# Antibody mutations against a HEAT repeat domain-containing protein

The target is a HEAT repeat domain-containing protein from Enterobacteriaceae.

Target sequence (residues named without a prefix): MTQDIIDLLIRNVESGGASTRMAALKALGEGAPATNEVIACLKKAAEEGGSDTRCAALSALGRIFRK

Starting antibody Fv (heavy chain H: and light chain L:, each numbered sequentially): VH: EVQLVESGGGLVQPGRSLRLSCAASGFTFSSYAMHWVRQAPGKGLEWVSGIYAITGSTGYADSVKGRFIISRDNAKNSLHLQMNSLRVEDTALYYCAKFSWIKVEIGGGYHEQLDVVWGQGTTVTVSS VL: QSVLTQPPSVSGAPGQRVTISCTGSSSNGGLDDEVHWYQQLPGTAPKLLIYDDDERPSGVPDRFSGSKSGTSASLAITGLQAEDEADYYCQSFDFSLSEPVFGGGTRLTVL

Predicted complex (target, then binder):
């Protein structure tokens, strides 16, 4: 996953509507590296999000550390 | 209480520059994307520019690309818009805005509500 | 050019129902993301009425409702009151550009 796509996904988590935010969180989990920016984005969503956003963010956090 | 207070508007001639500022308080400023939205007299709302928190990336409407520069100072809790090469069509009330998702408790569960905070706006008039 | 199209004006008598449409252009994917609605009273900043197509924030009366179908979104106002006379804007997000997009606005007149 290229850095420009990672940046796009992070911006969509910050500002997109509910469907866009969920898709971006899932996409980060599927293909993003465990960099400081990705971890910060996912931790913020897990701490501050509603139940669905929190669950998606926690799942993505686990996924970015898989081999 | 989240508050946004814009300043720096005024009357200027075409081709000149202005710098707008927005003082933010009541939230962790560095954690949220911030935006400028303008409204020409008698016209609708137009998104002008945004700056994102985590990536620090910026975006601009086509009408202002290359002329306007958004920036933020997280130490001072301030958002800025440098407006260069001003044109008559840039005449508008400029709002600082925070578009954010807040967690709300409903019925023992949590979901997200969109929370949009606007400042009072600062007026920019470009006229010869 | 990303544009959300709204009728320039709508009107209704007190107690009636009106709807305001919001249609996406091909450049912003025909409203692929959720739509939000704002009310702007004269001389004031916009106020959020509806978010995520059909959700009401706390404090907004239930006579305001939203819906979305295909490439079009709609704000419905029932039981029209004089204080509903205002400008109304739809707003969506272009996820491929990560940019907010506003509609042109609709002036509601209460007769």
């Amino acid at each position: 996953m290229t850095q420009d796509i990672i940046d796009l996904l992070i911006r969509n988590v910050e500002s997109g509507g509910a469907s866009t935010r969920m898709a971006a969180l899932k996409a980060l989990g599927e293909g993003a590296p465990a960099t400081n920016e990705v971890i910060a984005c996912l931790k913020k969503a897990a701490e501050e999000g509603g139940s669905d956003t929190r669950c998606a963010a926690l799942s993505a956090l686990g996924r970015i550390f898989r081999k | 209480e989240v508050q946004l207070v814009e300043s720096g508007g005024g009357l200027v001639q075409p081709g000149r520059s202005l710098r707008l500022s927005c003082a933010a308080s009541g939230f962790t400023f560095s954690s949220y994307a911030m935006h400028w939205v303008r409204q020409a007299p008698g016209k609708g709302l137009e998104w002008v520019s945004g700056i994102y928190a985590i990536t620090g990336s910026t975006g601009y409407a086509d009408s202002v690309k290359g002329r306007f520069i958004i920036s933020r100072d997280n130490a001072k809790n301030s958002l800025h818009l440098q407006m260069n090469s001003l044109r008559v069509e840039d005449t508008a009330l400029y709002y600082c805005a925070k578009f954010s998702w807040i967690k709300v408790e409903i019925g023992g569960g949590y979901h997200e509500q969109l929370d949009v905070v606007w400042g009072q706006g600062t007026t920019v008039t470009v006229s010869s | 050019q990303s544009v959300l199209t709204q009728p320039p004006s709508v009107s209704g008598a007190p107690g009636q129902r009106v709807t305001i449409s919001c249609t996406g252009s091909s450049s912003n994917g025909g409203l692929d993301d959720e739509v939000h609605w704002y009310q702007q009273l004269p001389g004031t900043a916009p106020k959020l009425l509806i978010y995520d197509d059909d959700e009401r924030p706390s404090g907004v009366p239930d006579r305001f409702s939203g819906s979305k179908s295909g490439t079009s979104a709609s704000l419905a106002i029932t039981g029209l009151q004089a204080e509903d006379e205002a400008d109304y804007y739809c707003q969506s997000f272009d996820f491929s550009l990560s940019e907010p997009v506003f509609g042109g606005g609709t002036r509601l007149t209460v007769l």

All structures and effects on binding described here come from computed models of the complex, not from measurements.

## The target surface from Arg11 to Arg21

What happens on mutating H:Tyr52 to Arg? In the starting design, which is the first parent, this CDR-H2 ring rests against target Arg11 and Glu14.

Prediction: The mutation is predicted to be deleterious, and the tyrosine stays. The arginine touches the same residues and adds a hydrogen bond to target Ser15, but the backbone of H:Ala53 loses its bond to Glu14. Placing a positive charge beside target Arg11 probably costs more than the new bond returns.

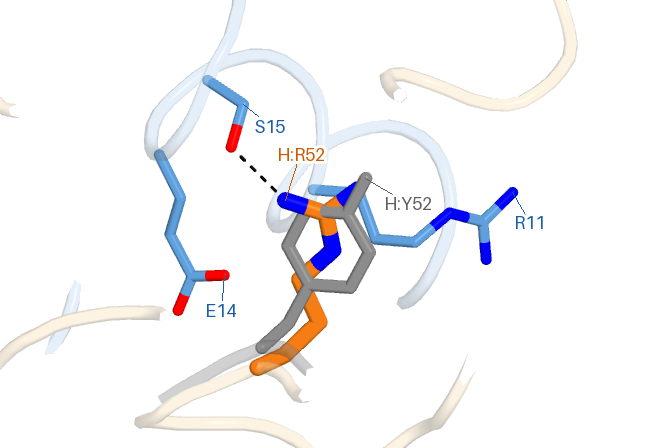
H:Tyr52 to Arg, with the old side chain in gray, the new one in orange, and target Arg11, Glu14 and Ser15 in blue. Dashes in these pictures mark polar contacts in a single prediction; the text follows the consensus of the predictions, so the two can differ.

What is the effect of H:Trp101 to Tyr? This CDR-H3 tryptophan hydrogen-bonds to the backbone of target Gly16 and lies against Gly17 and Arg21.

Prediction: The exchange is predicted to be neutral and is not kept. Tyrosine retains only the contact with Arg21, which suggests that the glycine contacts contribute little.

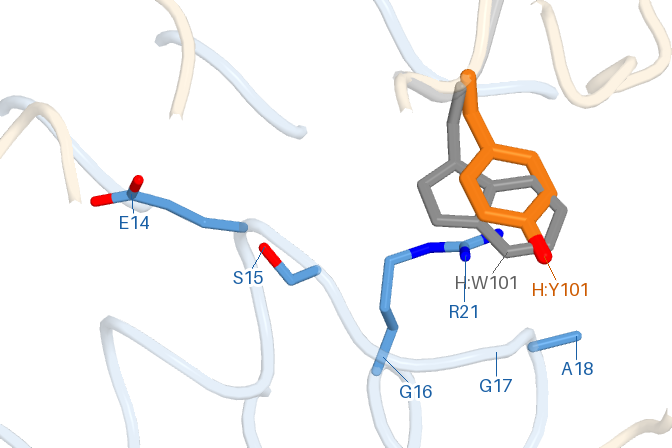
H:Trp101 to Tyr, with target Gly16, Gly17 and Arg21.

How does L:Glu34 to Ser fare? In CDR-L1, the glutamate sits against target Ala18 and Ser19, hydrogen-bonding to their backbones and to the Ser19 side chain.

Prediction: A neutral effect is predicted, so the parent is unchanged. Serine only grazes target Gly17 and Ala18, while L:Asp52 picks up a bond to the Ala18 backbone. That replacement may offset what the shorter side chain gives up.

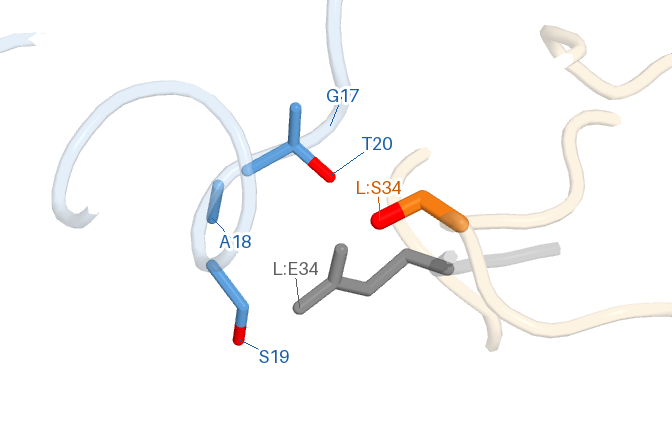
L:Glu34 to Ser, with target Gly17, Ala18 and Ser19.

## CDR-L3 and CDR-H2

What does L:Phe93 to Trp do? The phenyl ring, in CDR-L3, covers target Asn12, Ser15 and Gly16.

Prediction: This mutation is predicted to be beneficial, and the mutant becomes the parent. Tryptophan keeps those contacts, reaches target Thr20 and hydrogen-bonds to Asn12, although H:Tyr32 loses its bond to target Glu48. A broader ring with a hydrogen-bond donor plausibly suits this patch of small, mostly polar residues.

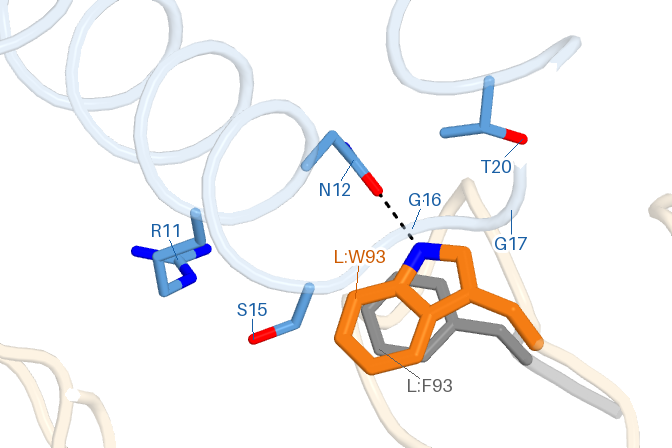
L:Phe93 to Trp, with target Asn12, Ser15, Gly16 and Thr20.

What follows from combining H:Ile54 to Asn with L:Ser98 to Asn? The CDR-H2 isoleucine nestles among target Ile10, Glu14, Glu37 and Cys41, with its backbone bonded to Glu14. The CDR-L3 serine touches target Arg11 and hydrogen-bonds to Asn12.

Prediction: The pair is predicted to be strongly deleterious, and neither mutation is kept. H:Asn54 retains the Ile10 contact and the Glu14 bond and adds a bond to the Glu37 backbone, but no longer fits snugly against Glu14, Glu37 or Cys41. L:Asn98 touches target Leu8 and Arg11 without bonding to Asn12. A polar amide may be a poor substitute for isoleucine in a partly nonpolar site, though this mutant cannot separate the two effects.

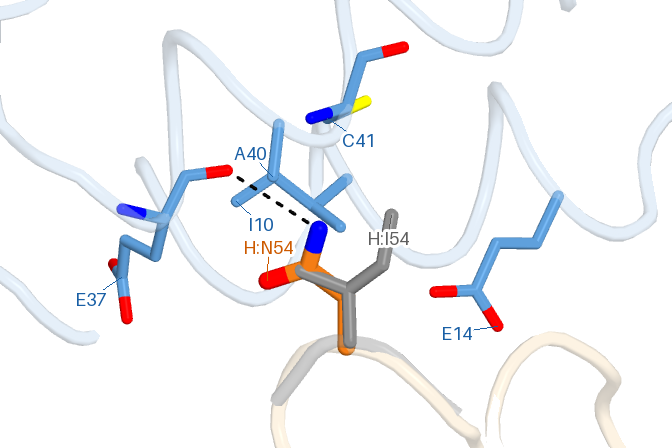
H:Ile54 to Asn, with target Ile10, Glu14, Glu37 and Cys41.

How does L:Phe95 to Ile affect the design? In the parent, this CDR-L3 residue hydrogen-bonds to target Asn12 through its backbone.

Prediction: Isoleucine is predicted to be neutral here, and phenylalanine remains. The backbone bond survives and the new side chain touches target Thr20, while L:Trp93 loses its bond to Asn12. The position probably tolerates the swap because its main contact does not use the side chain.

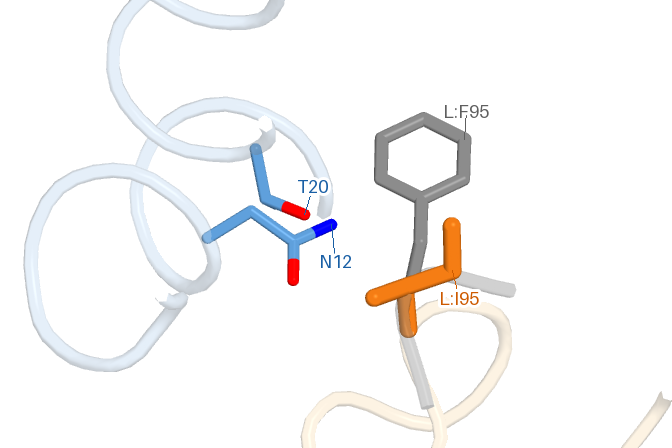
L:Phe95 to Ile, with target Asn12 and Thr20.

## CDR-H3 and CDR-L3

What about H:Trp101 to Gln? In the current parent, the tryptophan bonds to the backbone of target Gly16 and leans on Arg21.

Prediction: The change is predicted to be neutral and is set aside. Like tyrosine, glutamine keeps the Arg21 contact and loses the Gly16 bond. Elsewhere, the backbone of H:Ala33 gains a bond to target Glu14. An aromatic ring appears unnecessary at this position.

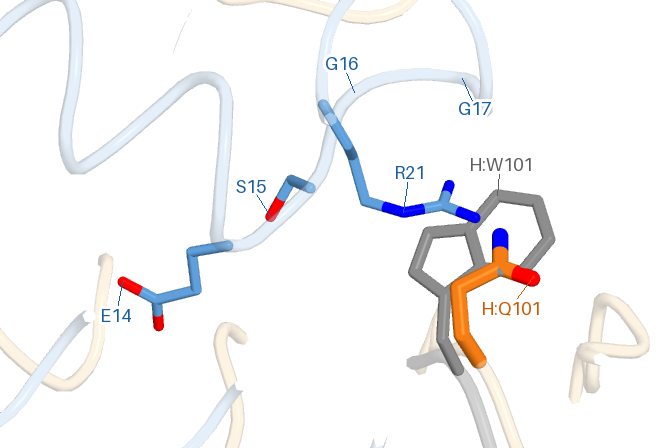
H:Trp101 to Gln, with target Gly16 and Arg21.

What comes of H:Lys103 to Arg? This CDR-H3 lysine hydrogen-bonds to the backbone of target Glu47 and runs along Glu48 and Gly49, near the similarly charged Arg54.

Prediction: Arginine is predicted to be beneficial and is carried forward. It preserves the lysine's contacts, adds a bond to the Gly49 backbone and touches target Gly50. Since the charge is unchanged and Arg54 is still close, the gain likely comes from the wider reach and extra donors of the guanidinium group.

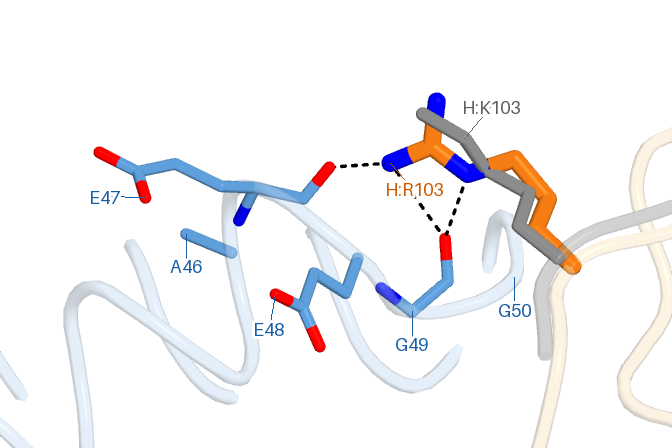
H:Lys103 to Arg, with target Glu47, Glu48, Gly49 and Gly50.

What does L:Ser98 to Asn do on its own? The serine now touches target Arg11 and hydrogen-bonds to it.

Prediction: Alone, the mutation is predicted to be deleterious, so serine is retained. Asparagine bonds to both Arg11 and target Asn12, while L:Trp93 loses contact with target Thr20. These contacts do not clearly explain the decline. The result suggests that L:Asn98 contributes to the earlier double mutant's loss, which therefore cannot be assigned wholly to H:Asn54.

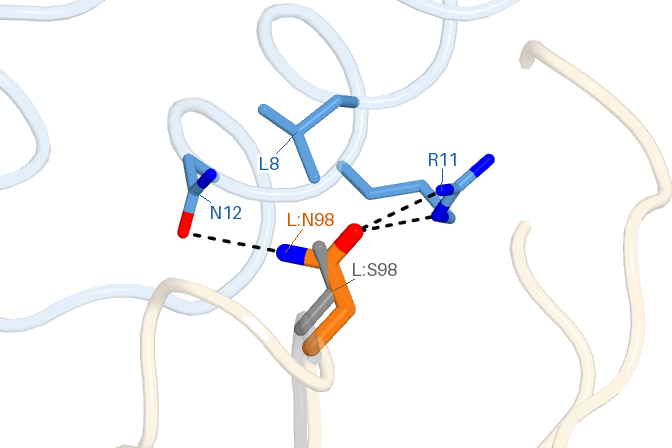
L:Ser98 to Asn, with target Leu8, Arg11 and Asn12.

## CDR-H3 around target Gly49 and Gly50

What is the result of H:Gly109 to Ser? This CDR-H3 glycine has no consistent contact with the target.

Prediction: Adding the small side chain is predicted to be neutral, and the parent stands. Serine makes no lasting contact either, so its hydroxyl presumably has little to offer the interface.

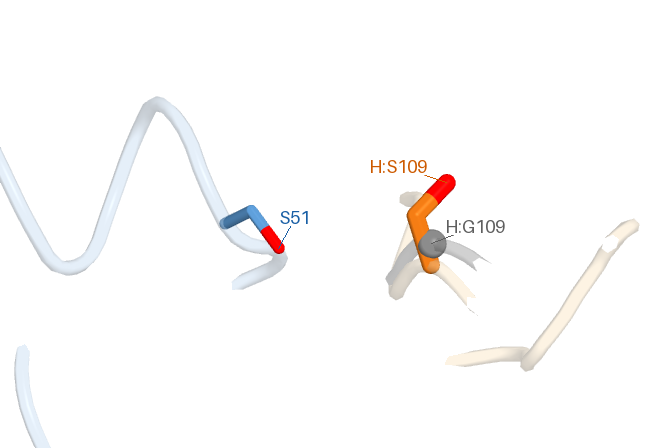
H:Gly109 to Ser, with target Ser51.

How does the design respond to H:Glu112 to Asp? The CDR-H3 glutamate forms a salt bridge with target Arg21, lies against Gly49, Gly50 and Thr53, and hydrogen-bonds to Thr53 and the Gly50 backbone.

Prediction: The shorter acid is predicted to be beneficial and joins the parent. Aspartate keeps the salt bridge and hydrogen bonds while shedding the close packing. Nearby, H:Arg103 trades its packing against target Glu48 for a backbone-to-backbone bond, and H:Tyr32 regains its bond to Glu48. Further off, H:Ser57 loses its bond to target Arg11. Holding the same polar partners on a shorter side chain may let the loop settle more favorably.

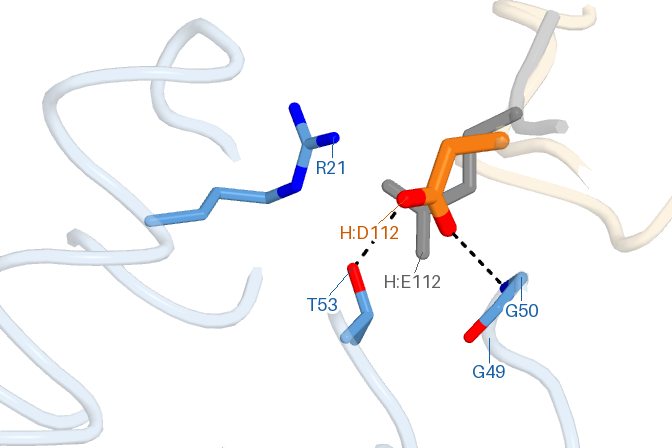
H:Glu112 to Asp, with target Arg21, Gly50 and Thr53.

What happens with H:Arg103 to Gly? Besides its backbone bond to target Glu48, the arginine now rests on Gly49 and remains near Arg54.

Prediction: Removing the side chain is predicted to be deleterious, and arginine stays. Glycine keeps the backbone bond but loses the Gly49 contact, while H:Tyr110 gains contacts with target Ser51 and Arg54. Covering the target loop seems to matter more than escaping the like charge, and glycine may also make CDR-H3 too flexible.

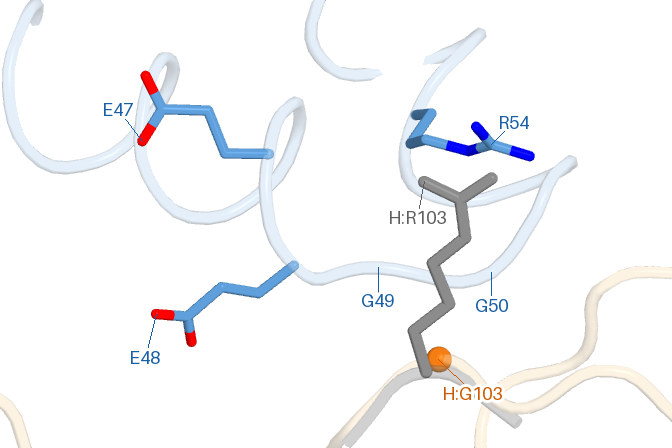
H:Arg103 to Gly, with target Glu48, Gly49 and Arg54.

What is the effect of H:Tyr110 to Leu? In the parent, this CDR-H3 residue is hydrogen-bonded to target Ser51, backbone to backbone.

Prediction: Leucine is predicted to be neutral and is not adopted. It maintains that bond and adds a contact with target Gly50. As at L:Phe95, the main chain appears to do most of the work.

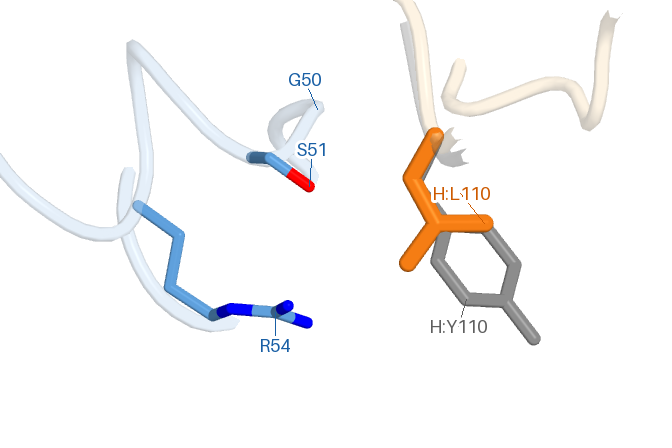
H:Tyr110 to Leu, with target Gly50, Ser51 and Arg54.

## CDR-L1 and CDR-H2

How does L:Asp33 to Thr fare? This CDR-L1 aspartate sits against target Gly17, hydrogen-bonding to its backbone and to Thr20.

Prediction: A deleterious effect is predicted, leaving aspartate in place. Threonine loses the bonds and merely brushes Thr20. H:Trp101 and L:Glu34 gain contact with Gly17, but this apparently cannot replace a carboxylate positioned to accept hydrogen bonds.

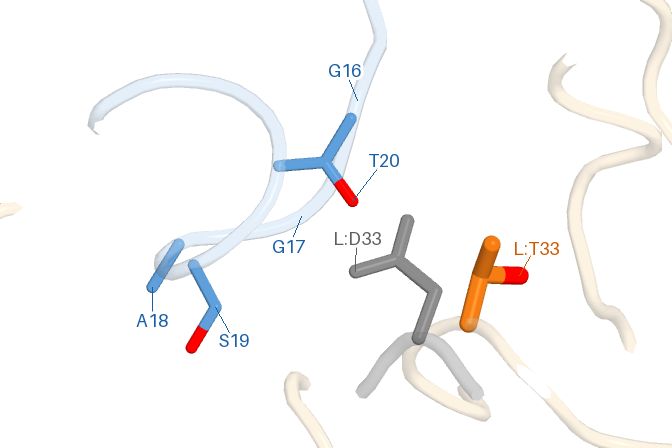
L:Asp33 to Thr, with target Gly17 and Thr20.

What follows from pairing H:Tyr52 to Phe with H:Ser57 to Thr? Both CDR-H2 residues face target Arg11, the tyrosine now resting against it and the serine only just reaching it.

Prediction: Together the mutations are predicted to be beneficial, and both are kept. H:Phe52 contacts target Arg11 and Glu14, and H:Thr57 hydrogen-bonds to Arg11. The uncharged ring may fit well beside these charged residues, and threonine's branch may help orient its hydroxyl. Neither mutation is tested alone, so the credit belongs to the pair.

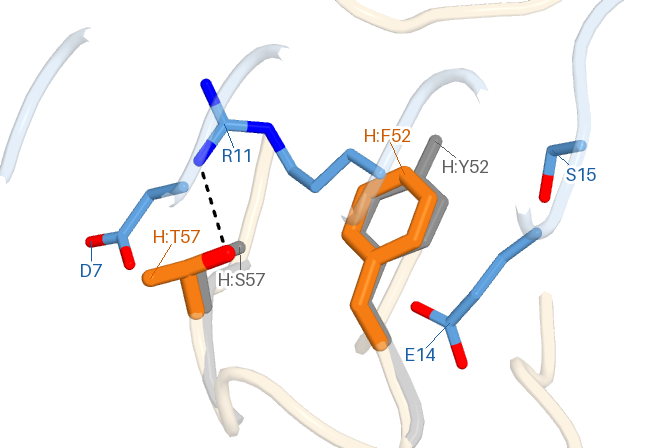
H:Tyr52 to Phe and H:Ser57 to Thr, with target Asp7, Arg11, Glu14 and Ser15.

## The whole interface

The best design carries H:Tyr52 to Phe, H:Ser57 to Thr, H:Lys103 to Arg, H:Glu112 to Asp and L:Phe93 to Trp. Relative to the start, the combination is predicted to be strongly beneficial, and its interface is modelled with confidence.

Final sequence: VH: EVQLVESGGGLVQPGRSLRLSCAASGFTFSSYAMHWVRQAPGKGLEWVSGIFAITGTTGYADSVKGRFIISRDNAKNSLHLQMNSLRVEDTALYYCAKFSWIRVEIGGGYHDQLDVVWGQGTTVTVSS VL: QSVLTQPPSVSGAPGQRVTISCTGSSSNGGLDDEVHWYQQLPGTAPKLLIYDDDERPSGVPDRFSGSKSGTSASLAITGLQAEDEADYYCQSWDFSLSEPVFGGGTRLTVL

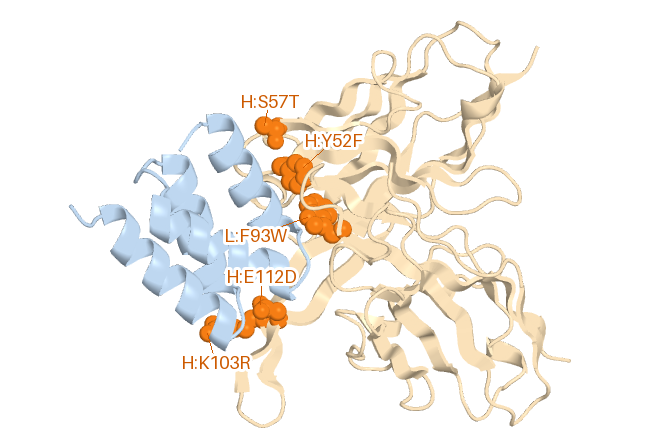
The whole final complex, with the target in pale blue, the binder in pale orange and the side chains that differ from the start as orange spheres.

Along the target helix bearing Arg11 and Glu14, the predictions favor an uncharged ring and a small hydroxyl side chain, as in H:Phe52 with H:Thr57, together with the broad ring of L:Trp93 and the compact L:Ser98. Nonpolar H:Ile54 seems worth keeping against target Ile10 and Cys41, although its only test is in a double mutant.

Around the target's glycine loops, they favor well-placed charged groups: L:Asp33 to bond with Gly17 and Thr20, the short acid H:Asp112 to engage Arg21, Gly50 and Thr53, and the long H:Arg103 to cover Gly49. H:Trp101, H:Gly109, H:Tyr110, L:Glu34 and L:Phe95 tolerate the substitutions tried, with no predicted gain.

The predictions argue against a positive charge in place of H:Phe52, asparagine in place of L:Ser98, threonine in place of L:Asp33, and removal of the H:Arg103 side chain. On this target, an added hydrogen bond does not by itself improve predicted binding, and the favored mutations all adjust size or shape while preserving the side chain's chemical class.